Changing a minibinder against Blastocystis S-phase kinase-associated protein

The target is S-phase kinase-associated protein from Blastocystis, possibly a single domain of it.

Target sequence: MKGQRHQNPNSQKQHRNTFTMSKVVKVLSKEGKEVDFSEEAAKTSKYLQTVLKEDPTCTSISTTIPCASLEIARDFLEYHVNKPMASIPKPLTDNQNFRNNIEDDFDSDLVMRLNRDEIFDLLYAAQTLQNESLVSLSAAYTASLINGKNVTELREFFQVEDDLTEEEKLQIDKENACFRI

Starting binder sequence: MSKLEKLEKEFEEIVKKYPNFKQAKDFLELFRSKSFSEDDKKAMILLLGYAFNVGAEFSPERLVKFSE

Every structure and effect described here comes from a computer prediction of the interface, not from measurement.

What happens if we change A to K at position 51, in the binder's third helix?

Result: The change is predicted to be beneficial. Alanine rests against the target's A143, whereas lysine reaches I146 and N147 and hydrogen-bonds to N147. A long carbon chain with a polar tip seems to suit this mixed surface. The binder's V15, Y18 and P19 also gain backbone hydrogen bonds to the target's R180. K51 is carried forward.

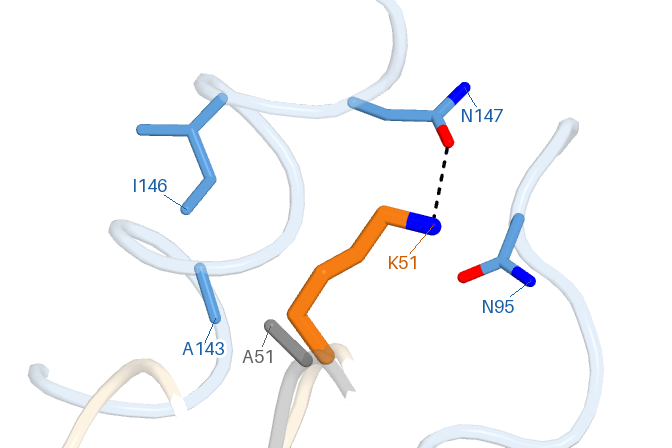
A to K at position 51 beside the target's A143, I146 and N147, with the old side chain gray, the new one orange and target residues blue. Dashes in these pictures mark polar contacts in a single prediction; the description keeps to bonds found in a majority of the models.

How does the binder respond to Q to I at position 23, in a loop, together with V to Y at position 64, in the fourth helix?

Result: This mutant is expected to reduce affinity sharply relative to the best design so far. Isoleucine cannot make glutamine's hydrogen bond to the backbone of the target's K149. Where valine only grazes the target's Q130, tyrosine lies against Q127 and Q130 and bonds to the Q127 backbone. The bonds to R180 disappear too. Neither change can be blamed individually.

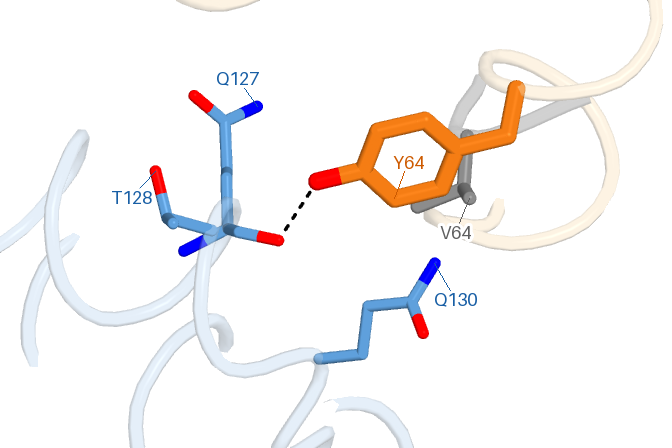
V to Y at position 64, with the target's Q127, T128 and Q130.

What about F to D at position 21, in the loop after the first helix?

Result: The change is predicted to be deleterious. Phenylalanine only brushes the target's R180, and aspartate finds no stable partner. The binder's V15 loses its contacts with the target's F179 and R180, so the ring may be supporting this part of the binder.

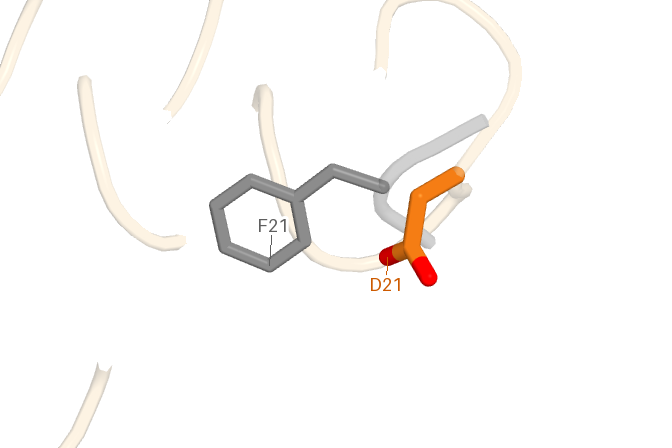
F to D at position 21, with the old binder overlaid on the new pose and no target residue near enough to draw.

What follows from G to Q at position 49, in the third helix?

Result: We expect this change to reduce affinity. Glycine lies at the fringe of the target's K90 and P91, while glutamine leans on K90 and hydrogen-bonds to it. However, the binder's P60 loses touch with the target's V135. Perhaps the added bulk displaces the fourth helix, though the contacts do not settle this.

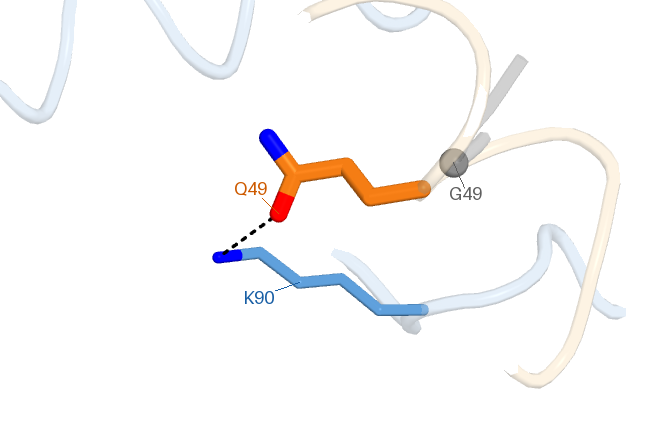
G to Q at position 49, with the target's K90.

Suppose we combine L to I at position 47 with Y to F at position 50, both in the third helix?

Result: The pair is predicted to be advantageous. Isoleucine keeps leucine's contacts with the target's A139, T142, A143 and F158. Phenylalanine gives up tyrosine's hydrogen bond to the target's S136 but still nestles among I88, K90, L92, S136, A139 and A140, and retains the backbone bond to L92. This largely nonpolar site apparently does not need the hydroxyl. The credit cannot be divided, and both changes are kept.

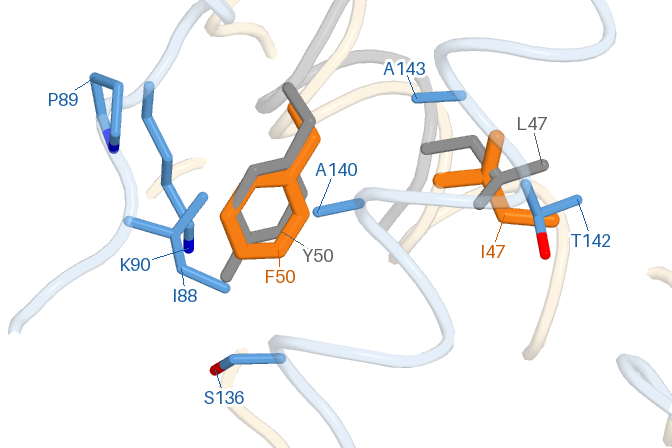
L to I at position 47 and Y to F at position 50, with target residues including I88, K90, S136, T142 and A143.

What does D to K at position 40, early in the third helix, do?

Result: The charge reversal is predicted to be damaging. Aspartate hydrogen-bonds to the target's Y124, while lysine bonds instead to Q159 and the backbone of F158. The binder's D39 and A43 also lose contact with Y124, which suggests that the new bonds do not make up for releasing that ring.

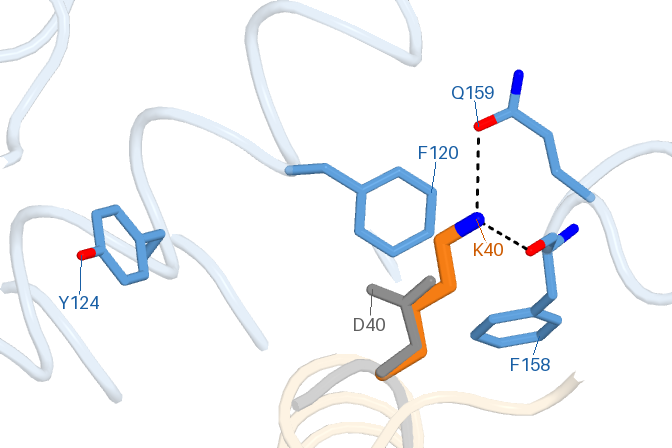
D to K at position 40, with the target's F120, Y124, F158 and Q159.

And S to N at position 35, in the loop between the second and third helices?

Result: Affinity is expected to fall. Asparagine preserves serine's hydrogen bond to the backbone of the target's E161, touches V160 and adds a backbone bond to D163. But the binder's nearby S33 loses its bonds to E161 and D163, turning to R155. The larger side chain may disturb a closely fitted polar loop.

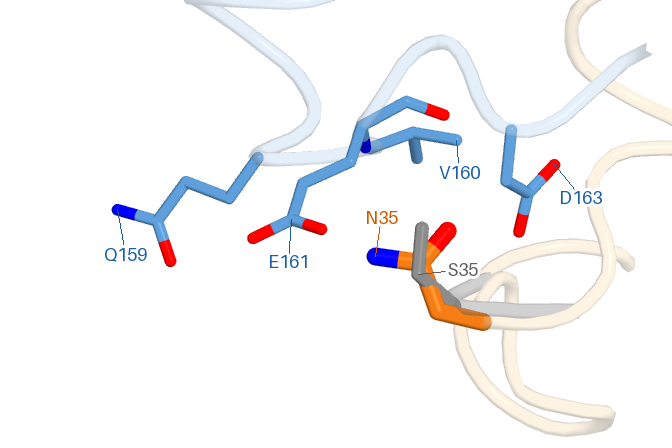
S to N at position 35, with the target's V160, E161 and D163.

Where do we stand with N to W at loop position 20 and F to V at position 50?

Result: This mutant is predicted to be strongly deleterious. Asparagine skims the target's R180, and tryptophan makes no lasting contact. Valine reaches only the target's A139 and A140, abandoning the ring's contacts with I88, K90, L92 and S136 and the backbone bond to L92. An underfilled site is a plausible cause, although W20 may contribute.

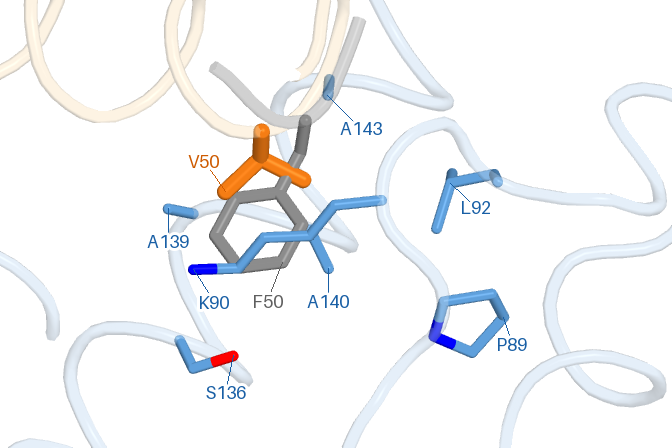
F to V at position 50, with target residues including K90, L92, S136, A139 and A140.

How does F to V at position 21 compare with the best design so far?

Result: A large reduction in affinity is expected. Valine engages the target more than phenylalanine does, resting on R180 and making a backbone hydrogen bond to N176. Yet the binder's V15 again loses F179 and R180. Since both a charged and a smaller nonpolar replacement do this, the ring may help shape the binder itself.

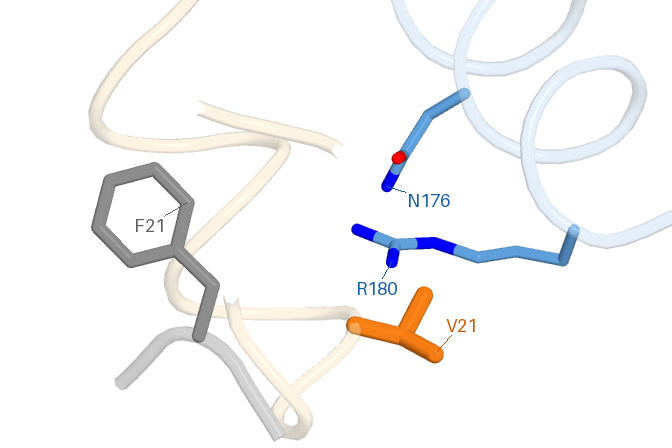
F to V at position 21, with the old binder overlaid on the new pose and the target's N176 and R180.

What if L to V at position 28, in the second helix, accompanies K to A at position 51?

Result: Together they are predicted to be highly damaging. Valine still meets the target's I172, as leucine does. Alanine retreats to A143, giving up I146 and the hydrogen bond to N147. That agrees with the earlier predicted benefit of lysine, but shortening residue 28 may add to the loss.

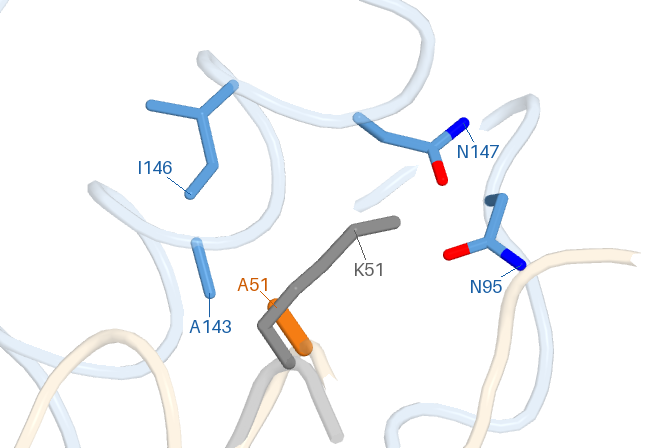
K to A at position 51, with the target's N95, A143, I146 and N147.

What is the effect of E to K at position 61, in the fourth helix?

Result: The change is expected to reduce affinity greatly. Glutamate sits near the target's like-charged E132, so a positive charge might seem attractive, but lysine forms no salt bridge or other steady contact. Farther away, the binder's K25 and S35 lose contact with the target's N176 and E161. The contacts do not explain so large an effect.

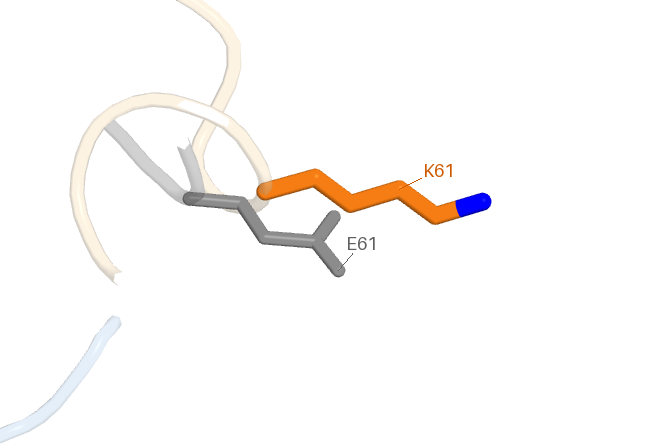
E to K at position 61, with no target residue near enough to draw.

How does M to F at position 44, in the third helix, fare?

Result: It is predicted to be deleterious. Both side chains lie against the target's F158, so the ring gains no new partner, while the binder's D39 loses the target's Y124 and bonds to R180 are lost. Flexible methionine may fit here more easily than a rigid ring.

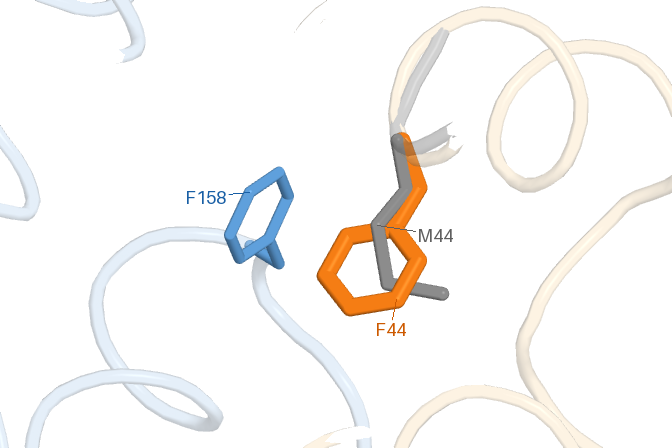
M to F at position 44, with the target's F158.

What about M to Y at position 44 along with I to Q at position 47?

Result: The combination is predicted to be severely damaging. The mutant cannot be placed reliably on the target, so its contacts are unknown. The original side chains both meet the target's F158, and isoleucine also covers A139, T142 and A143. Burying polar groups there is probably costly, and the ring may be awkward, but the effects cannot be separated.

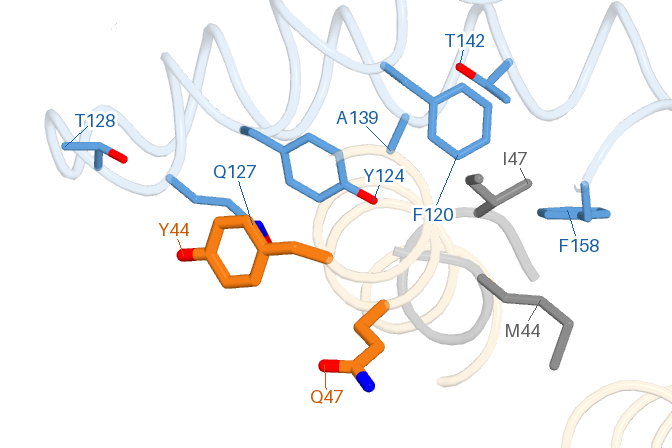
M to Y at position 44 and I to Q at position 47, overlaid on the earlier design's pose, with target residues including A139, T142 and F158.

What comes of A to Y at position 43, also in the third helix?

Result: This change is expected to enhance affinity. Alanine touches only the target's Y124, whereas tyrosine spreads across F120, L123 and Q127 and hydrogen-bonds to Q127. The binder's D40 trades its side-chain bond to Y124 for contact with F120. A ring with a polar tip appears to suit this nonpolar patch and its polar edge. Y43 is retained.

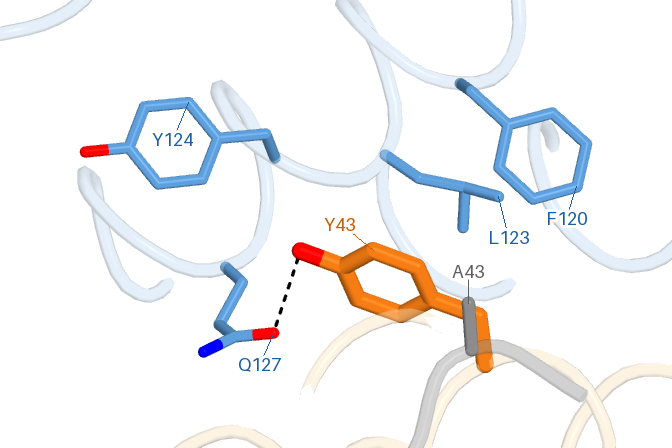
A to Y at position 43, with the target's F120, L123, Y124 and Q127.

What happens with V to P at loop position 54 and V to F at position 64?

Result: The mutant is predicted to be strongly deleterious. Neither residue at position 54 holds onto the target, although proline could constrain the loop. At position 64, contact moves from the target's Q130 to Q127, and elsewhere the binder's K51 no longer rests against N147. Both aromatic replacements at position 64 come with a second change, so their own effect remains uncertain.

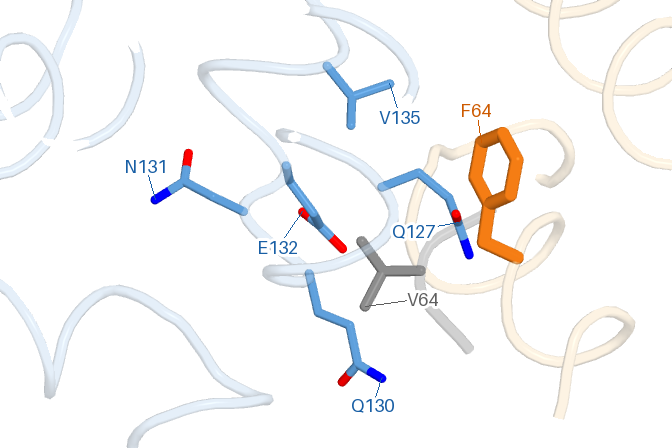
V to F at position 64, with target residues including Q127, Q130 and V135.

The best design overall carries A to Y at position 43, L to I at position 47, Y to F at position 50 and A to K at position 51. It is predicted to be much better than the starting binder, with a confidently modelled interface.

Final binder sequence: MSKLEKLEKEFEEIVKKYPNFKQAKDFLELFRSKSFSEDDKKYMILILGFKFNVGAEFSPERLVKFSE

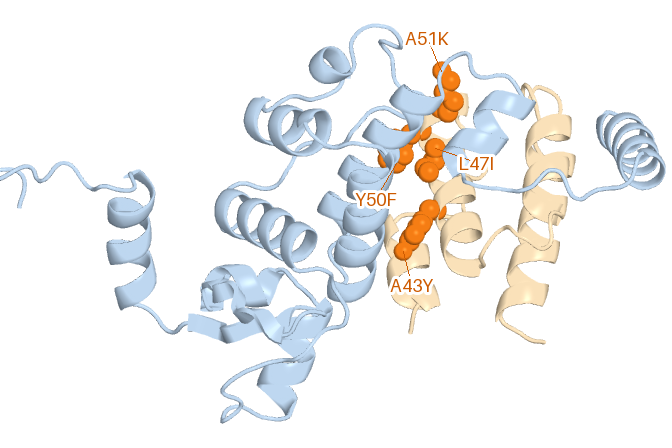
The final complex, with the target pale blue, the binder pale orange and the side chains that differ from the start as orange spheres.

What, then, does this target want? The predictions favor a third helix with a largely nonpolar face: methionine at 44 against the target's F158, an aliphatic side chain at 47 over A139, T142 and A143, and an aromatic ring at 50 beside I88 and L92. Flanking these, they favor large side chains with polar tips, Y43 reaching the target's Q127 and K51 reaching N147. The binder's F27, L30 and F36, never varied here, extend the nonpolar surface over the target's L154, F158 and V160, while K25, E29 and R32 pair with the target's D173, R155 and E175.

The predictions also favor keeping the binder's F21, S35 and G49, and argue against lysine at 40 or 61 and a ring at 44. More tentatively, since these come from paired changes, they discourage a polar residue at 47, a small one at 50 and the loss of Q23. A new local contact is not enough, as several mutants gain one while losing others elsewhere.